Scientist: What are the two sequences?

Colleague: The target is a DUF4178 domain-containing protein from Candidatus Uhrbacteria, possibly just one domain: MTISEVVEALQNDQAIVVGDTTFQPRGFDAVRLETNETIYWAVAKSGNWLSIDPEADEIIMFEDIDEELEPEDDTVVYGGQDYEFSYEGSATMKSEDGEDITLTFQEFESSTGYLIRLTDNENAGEKKVSVGSKLTEDELQMA

The starting design is a 71-residue minibinder: MTPAERLKKVRYFFALLGHSVERSLKKAEKEGGPLREFEFEKDGEPLPAPVDDETFENLKELVKKFLEENQ

This is the structural model for those sequences.
């Protein structure tokens, strides 16, 4: 599947297959970056989630982990690997009630292509640590 | 704020700009859309145009905000 086809499927509450695992959507959000670019976040019933940028042909599968990770200089250490700072920014999205939610995030990348995203939702007092990797289109199929 | 902390803040801001520029280049490569040329010169040579018009205007506003907030 193309990345744009993935967005369309998930936006219409249709499941996809990632590798050999079914991704059953239970949430789908448009996210506006401070650069005025729009990306999409989809959450599966399993709790895994996708960060999807169809304009850049980028899709990342994330898993939230129960860790408190703090960067030291430009580096986060996790699972015996160093993740170097990639970029940071802020984003806005709509809640189910139509209220604006503002998030900040930092993204780090390992030499093997794994990602850590630190997300802070100050409105809810929630901080998340997510670990993920980029997917290719051949890993993506309609369910 | 220490000089090191100020430098880190500037580096992180440029990382955000660079990410948006890279995204614009991927979009243009995929779709073949027009890219904005910078009119800056170096040694009499014009610099290449790395972004589309929408990205350029968005980044210009973002730079303006950054300068206002970090006087």
């Amino acid at each position: 599947m193309t990345i744009s086809e993935v967005v369309e499927a998930l936006q219409n509450d249709q499941a996809i297959v990632v590798g050999d695992t079914t991704f059953q959507p239970r949430g789908f959000d448009a996210v506006r970056l401070e650069t005025n670019e729009t990306i999409y976040w989809a959450v599966a019933k399993s709790g895994n989630w996708l960060s999807i940028d169809p304009e850049a042909d980028e899709i990342i599968m994330f898993e939230d982990i129960d860790e408190e990770l703090e960067p030291e200089d430009d580096t986060v250490v996790y699972g015996g690997q160093d993740y170097e700072f990639s970029y940071e920014g802020s984003a806005t999205m709509k809640s189910e009630d139509g209220e604006d939610i503002t998030l900040t995030f930092q993204e780090f990348e390992s030499s093997t292509g794994y990602l850590i995203r630190l997300t802070d939702n100050e409105n809810a007092g929630e901080k998340k640590v997510s670990v993920g990797s980029k997917l290719t289109e051949d890993e993506l199929q309609m369910a | 704020m220490t000089p090191a902390e100020r430098l880190k803040k500037v580096r992180y801001f440029f990382a955000l700009l660079g990410h948006s520029v890279e995204r614009s280049l991927k979009k243009a490569e995929k779709e073949g859309g027009p890219l904005r040329e910078f009119e800056f010169e170096k040694d009499g040579e014009p610099l290449p145009a790395p972004v589309d018009d929408e990205t350029f205007e968005n980044l210009k506003e973002l730079v303006k905000k950054f300068l206002e907030e970090n006087q």

Scientist: And the site?

Colleague: It is an acidic surface of strands, loops and a short helical stretch. Along the binder's first helix, Arg11 and Tyr12 meet target Asp74, while Ala15 and His19 rest on target Tyr87. Binder Leu16 and Ser20 face target Glu34, Thr35 and Glu37, and binder Arg23, Lys27 and Lys30 pair with target Asp53, Glu55 and Asp57. The binder's second helix adds Asn58 and Leu62 near target Thr35.

All structures and outcomes here are a structural model's predictions, plausible but not verified by measurement. Each round mutates the parent sequence, the best design so far, and is compared with it.

Scientist: What happens with E45M and D53E?

Colleague: The pair scores above the start and becomes the parent sequence. Neither position, in the binder's second strand and second helix respectively, touches the target steadily before or after. Binder Leu16 gains packing against target Tyr87, but any link to the mutations is unclear.

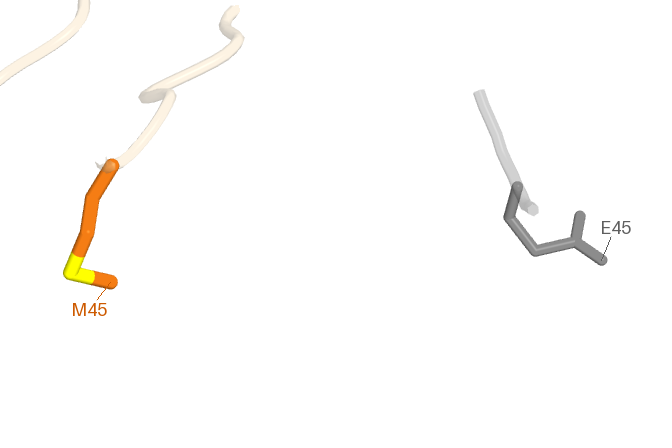
E45M, with no target residue nearby; close-ups show old side chains in gray, new ones in orange and target residues in blue. Each close-up shows one of several predicted models, with close polar atoms joined by dashes; the text goes by what most predictions agree on, which may be fewer bonds.

Scientist: How about L16K with R23N?

Colleague: Predicted affinity falls sharply, and the model cannot place the binder reliably. In the parent sequence, Leu16 packs against target Glu34, Thr35 and Tyr87, and Arg23 forms salt bridges with target Asp53 and Glu55. Neutral, shorter asparagine cannot make those bridges, though either mutation could be responsible.

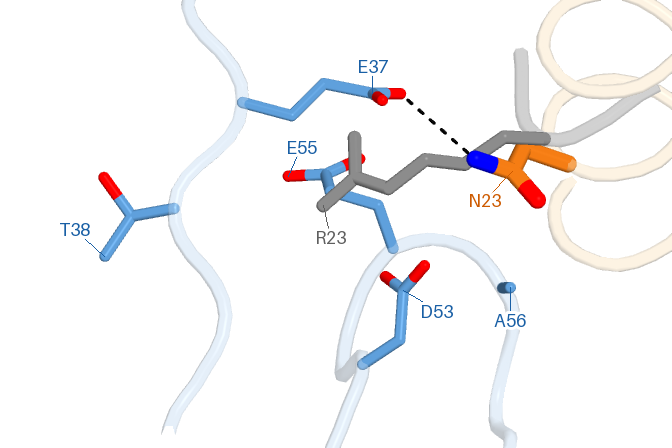
R23N with target Glu37, Asp53 and Glu55.

Scientist: And Y12V with K27R?

Colleague: That comes out far behind in the prediction, with no dependable pose. Binder Tyr12 hydrogen-bonds to target Asp74 and packs against Phe85 and Glu88; valine lacks its hydroxyl and reach. Arginine keeps the charge that pairs binder Lys27 with target Glu55, so I suspect the tyrosine's loss more.

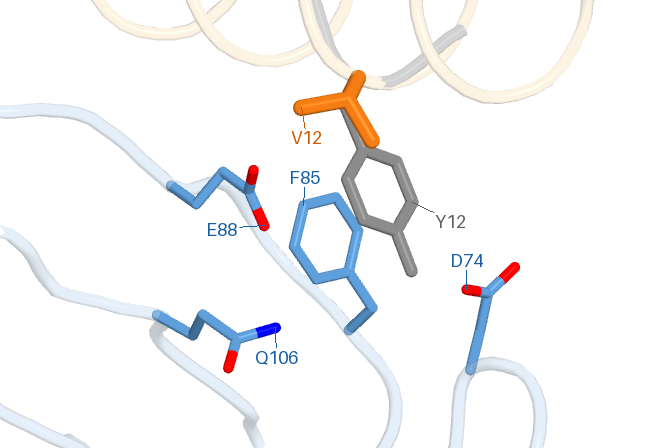
Y12V with target Asp74, Phe85 and Glu88.

Scientist: What does H19F with K27L do?

Colleague: It is predicted to destabilize the complex greatly, leaving the placement uncertain. Phenylalanine keeps a ring but cannot reproduce binder His19's hydrogen bond to target Tyr87, and leucine cannot form a salt bridge with target Glu55.

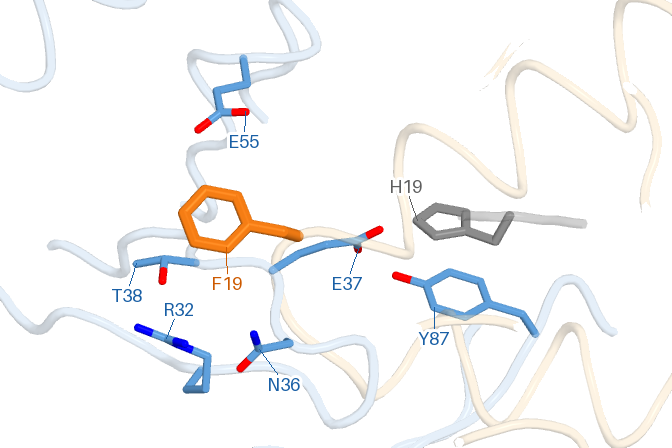
H19F with target Glu37 and Tyr87.

Scientist: Suppose we take K27M and K30F?

Colleague: The variant scores far below the parent sequence and has no trustworthy pose. Binder Lys30 pairs with target Asp57 and hydrogen-bonds to the Pro54 backbone. Replacing both lysines with greasy side chains probably leaves this acidic patch without partners.

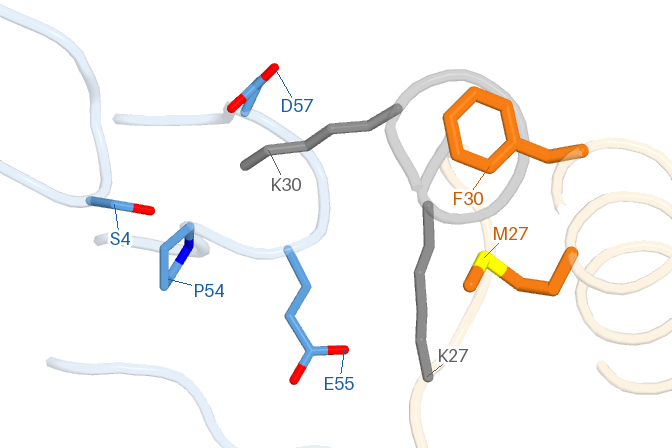
K27M and K30F with target Pro54, Glu55 and Asp57.

Scientist: What about Y12L and K30R?

Colleague: Predicted affinity drops steeply, and no clear arrangement emerges. Arginine preserves the charge facing target Asp57, but leucine cannot hydrogen-bond to target Asp74. Hydrophobic bulk alone may be insufficient at binder position 12.

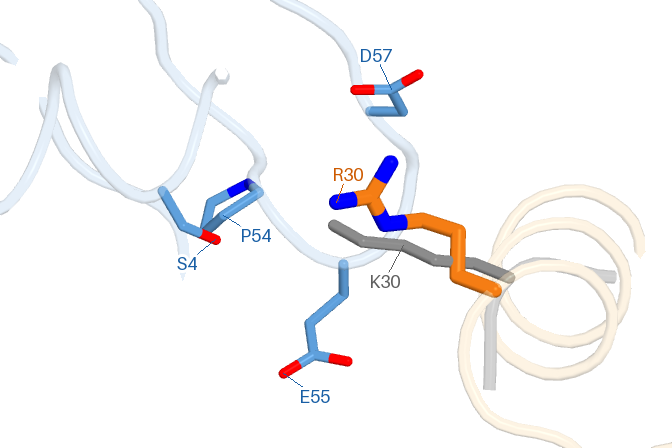
K30R with target Pro54, Glu55 and Asp57.

Scientist: And K30R alongside R23L?

Colleague: This falls far behind in the prediction, without a settled pose. Leucine puts a nonpolar group where binder Arg23 meets target Glu37, Asp53 and Glu55. That is a plausible cause, although K30R could contribute.

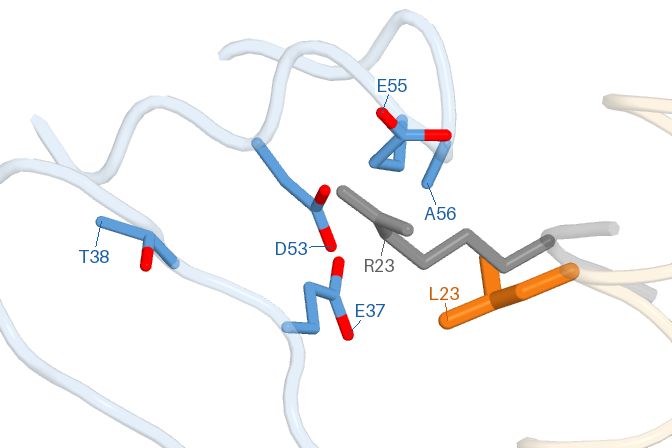
R23L with target Glu37, Asp53 and Glu55.

Scientist: How do R11V and R23V fare?

Colleague: They score well below the parent sequence, and the binder's position is unresolved. Valines cannot supply the salt bridges to target Asp74, Asp53 and Glu55. Their branched side chains also suit a helix less well than arginine's.

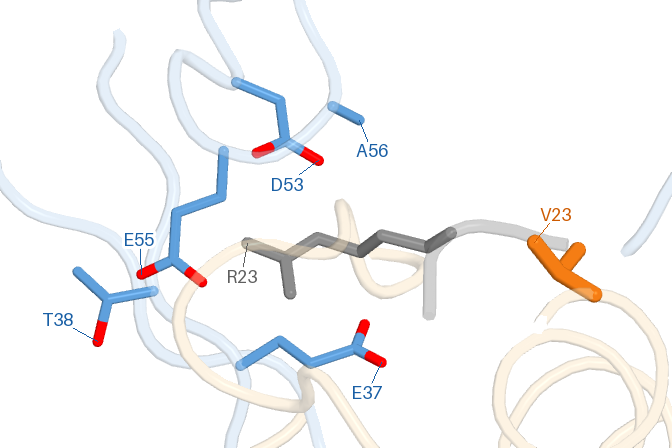
R23V with target Glu37, Asp53 and Glu55.

Scientist: What comes of L16N with S20N?

Colleague: The complex is predicted to be much less stable, with no reliable docking. Binder Leu16 gives up its nonpolar packing surface, and the small Ser20, which hydrogen-bonds to target Glu37, grows larger. Both sit on one helical face, so its fit may be disturbed.

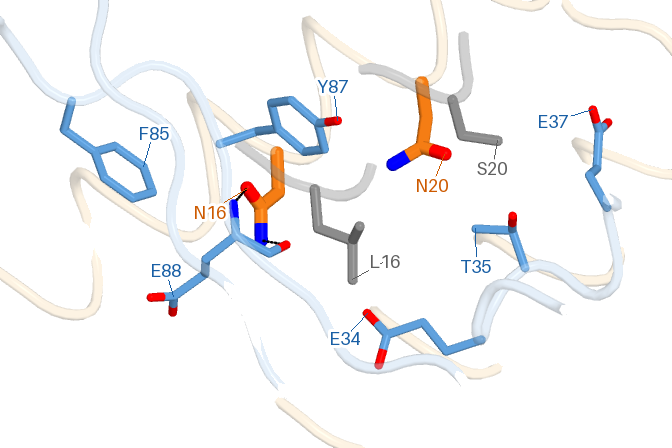
L16N and S20N with target Glu34, Thr35, Glu37 and Tyr87.

Scientist: What about G18N and P46V?

Colleague: Predicted affinity rises greatly, and both carry forward. Neither site has a steady target contact in either form, and binder Leu16 even loses its packing with target Tyr87, so contacts don't explain it. Removing glycine from the first helix and proline from the second strand might steady the binder's fold.

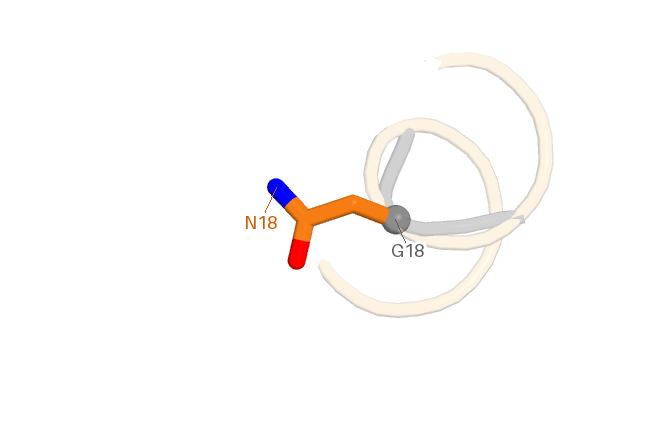
G18N, with no target residue nearby.

Scientist: And Y12T with S20A?

Colleague: That ends up far behind in the prediction, with an ill-defined pose. Threonine's hydroxyl probably cannot reach target Asp74 as tyrosine's does, and alanine has none to offer target Glu37.

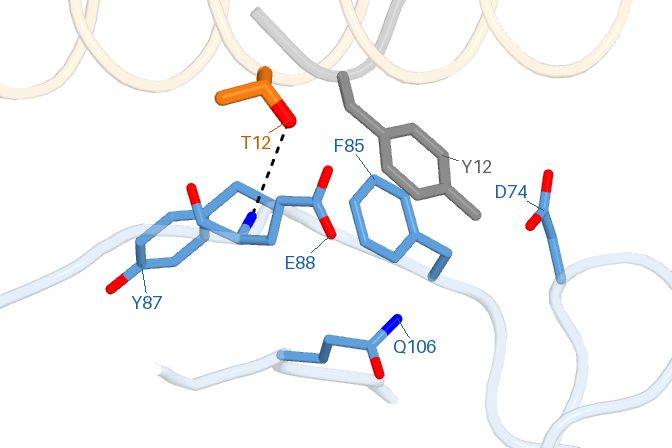
Y12T with target Asp74, Phe85 and Glu88.

Scientist: How does L25Q with P48R do?

Colleague: It is predicted to stabilize the complex and becomes the parent sequence. These positions, in the binder's first helix and second strand, lack steady target contacts before and after. Losing another strand proline or adding positive charge against an acidic target could help, but that is inference.

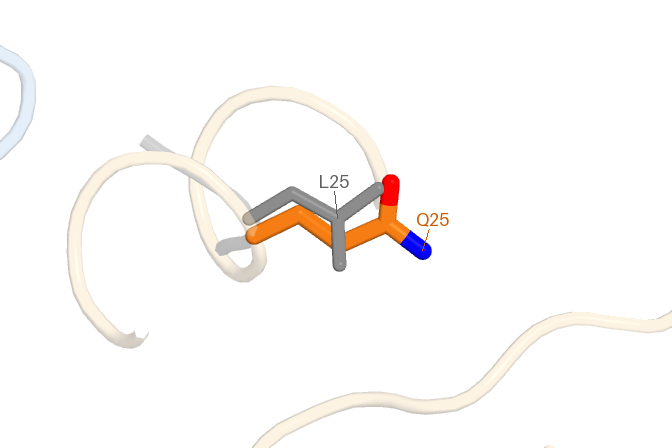
L25Q, with no target residue nearby.

Scientist: What happens with Y12N and N58L?

Colleague: Predicted affinity falls a long way. Binder Asn12 still packs against target Phe85 and Glu88, and hydrogen-bonds to Glu88, but loses Asp74. Binder Leu58 touches target Asn36 without the original asparagine's hydrogen bonds to it and the Thr35 backbone. Packing alone seems a poor substitute.

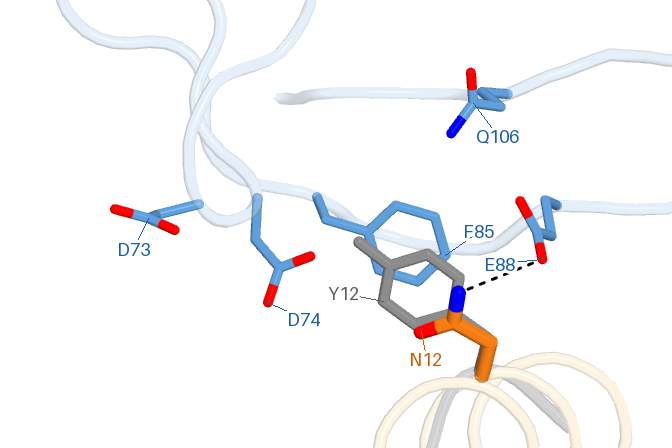
Y12N with target Asp74, Phe85 and Glu88.

Scientist: And Y12K with L16N?

Colleague: They score far below the parent sequence. Despite its charge, binder Lys12 makes no salt bridge with target Asp74, only packing against Phe85 and Glu88. Binder Asn16 leaves target Glu34 and Thr35 for a hydrogen bond to the Glu88 backbone. Binder Asn58 also loses target Asn36, suggesting a shifted binder.

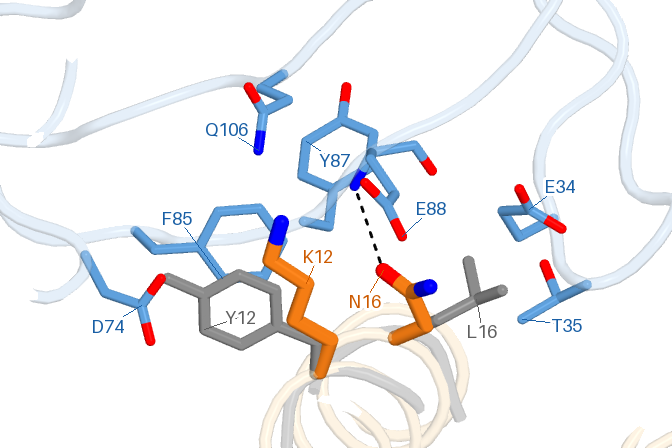
Y12K and L16N with target Glu34, Thr35, Asp74, Phe85 and Glu88.

Scientist: What about L16H and K27R?

Colleague: The pair is predicted to destabilize the complex badly, and the model finds no convincing placement. Histidine, like lysine and asparagine, is more polar than leucine and may fit poorly against target Glu34 and Thr35. Arginine could still pair with target Glu55, but its effect isn't isolated.

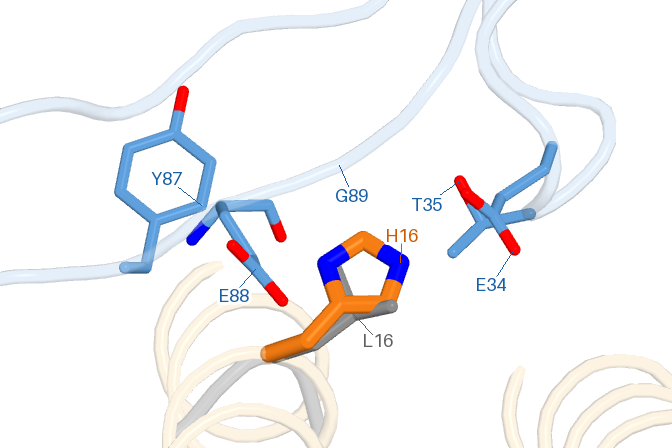
L16H with target Glu34, Thr35 and Tyr87.

Scientist: How do S20N and N58Q turn out?

Colleague: They trail far behind in the prediction. Binder Asn20 only grazes target Thr35 and Glu37. The longer Gln58 takes over hydrogen bonding to target Glu37 but abandons Asn36 and the Thr35 backbone. Binder Leu16 loses its packing too, so the larger side chains may push this region apart.

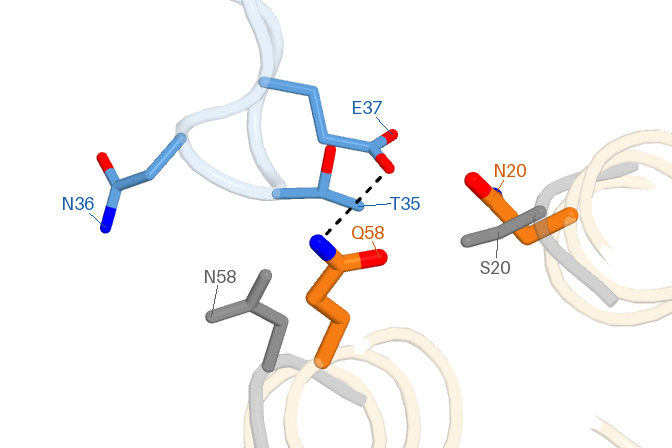
S20N and N58Q with target Thr35, Asn36 and Glu37.

Scientist: And Y12D with S20K?

Colleague: Predicted affinity drops heavily, even though binder Lys20 forms a salt bridge with target Glu37 and a hydrogen bond to Thr35. Binder Asp12 puts negative charge beside target Asp74 and Glu88, which likely repel it. New salt bridges from binder Lys8 to target Asp74 and binder Lys26 to target Glu58 don't compensate.

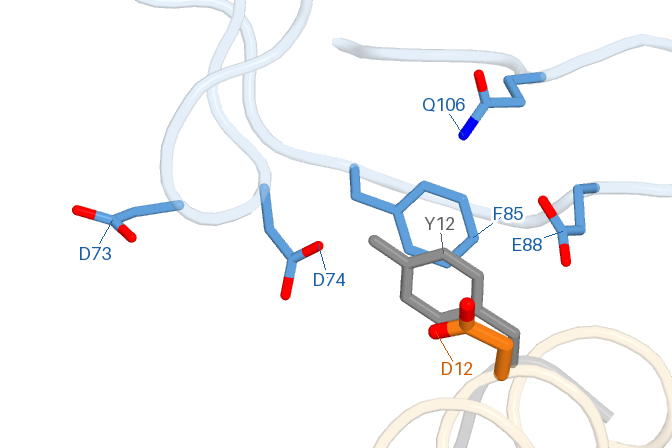
Y12D with target Asp74, Phe85 and Glu88.

Scientist: What does H19L with R23Y do?

Colleague: It scores far below the parent sequence, with no credible pose. By now binder His19 only packs against target Tyr87, which leucine might mimic. Tyrosine, however, lacks the charge that binder Arg23 offers target Asp53 and Glu55.

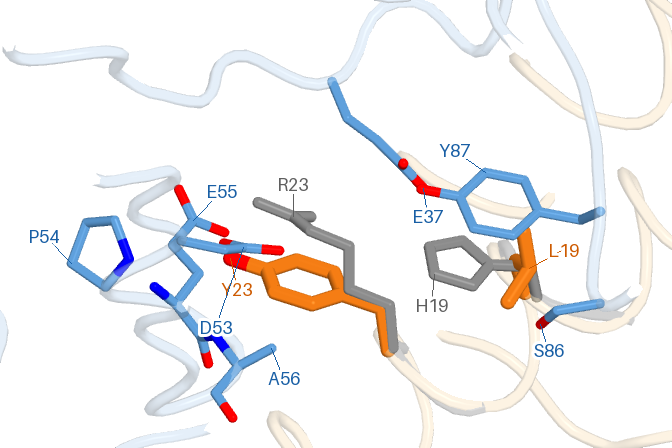
H19L and R23Y with target Asp53, Glu55 and Tyr87.

Scientist: Which design is best overall?

Colleague: The one carrying G18N, L25Q, E45M, P46V, P48R and D53E. It comes out far ahead of the start in the prediction, with a confidently modelled interface: MTPAERLKKVRYFFALLNHSVERSQKKAEKEGGPLREFEFEKDGMVLRAPVDEETFENLKELVKKFLEENQ

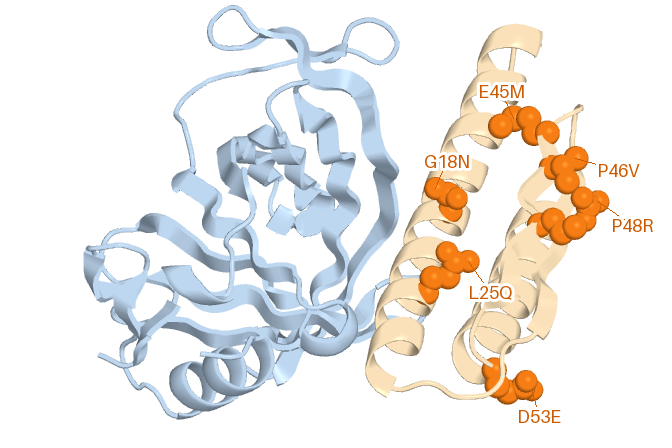
The final complex, with the target pale blue, the binder pale orange and side chains that differ from the start as orange spheres.

Scientist: So what does this target want from a binder?

Colleague: The predictions favor a helix presenting positive side chains to its acids: binder Arg11 to target Asp74, Arg23 to Asp53 and Glu55, Lys27 to Glu55, and Lys30 to Asp57. They favor tyrosine at binder position 12, whose ring packs on target Phe85 while its hydroxyl can reach Asp74. Nearby, they prefer nonpolar Leu16 against target Glu34 and Thr35, His19 against target Tyr87, a small Ser20 for target Glu37, and Asn58 for hydrogen bonds to target Thr35 and Asn36.

They argue against stripping those charges, placing an acid at position 12, making position 16 polar or enlarging positions 20 and 58. Mutations come in pairs throughout, so individual contributions remain uncertain. Still, every pair that alters the interface scores far lower, and every predicted gain comes from positions away from it. The predictions favor preserving this face and refining the scaffold behind it.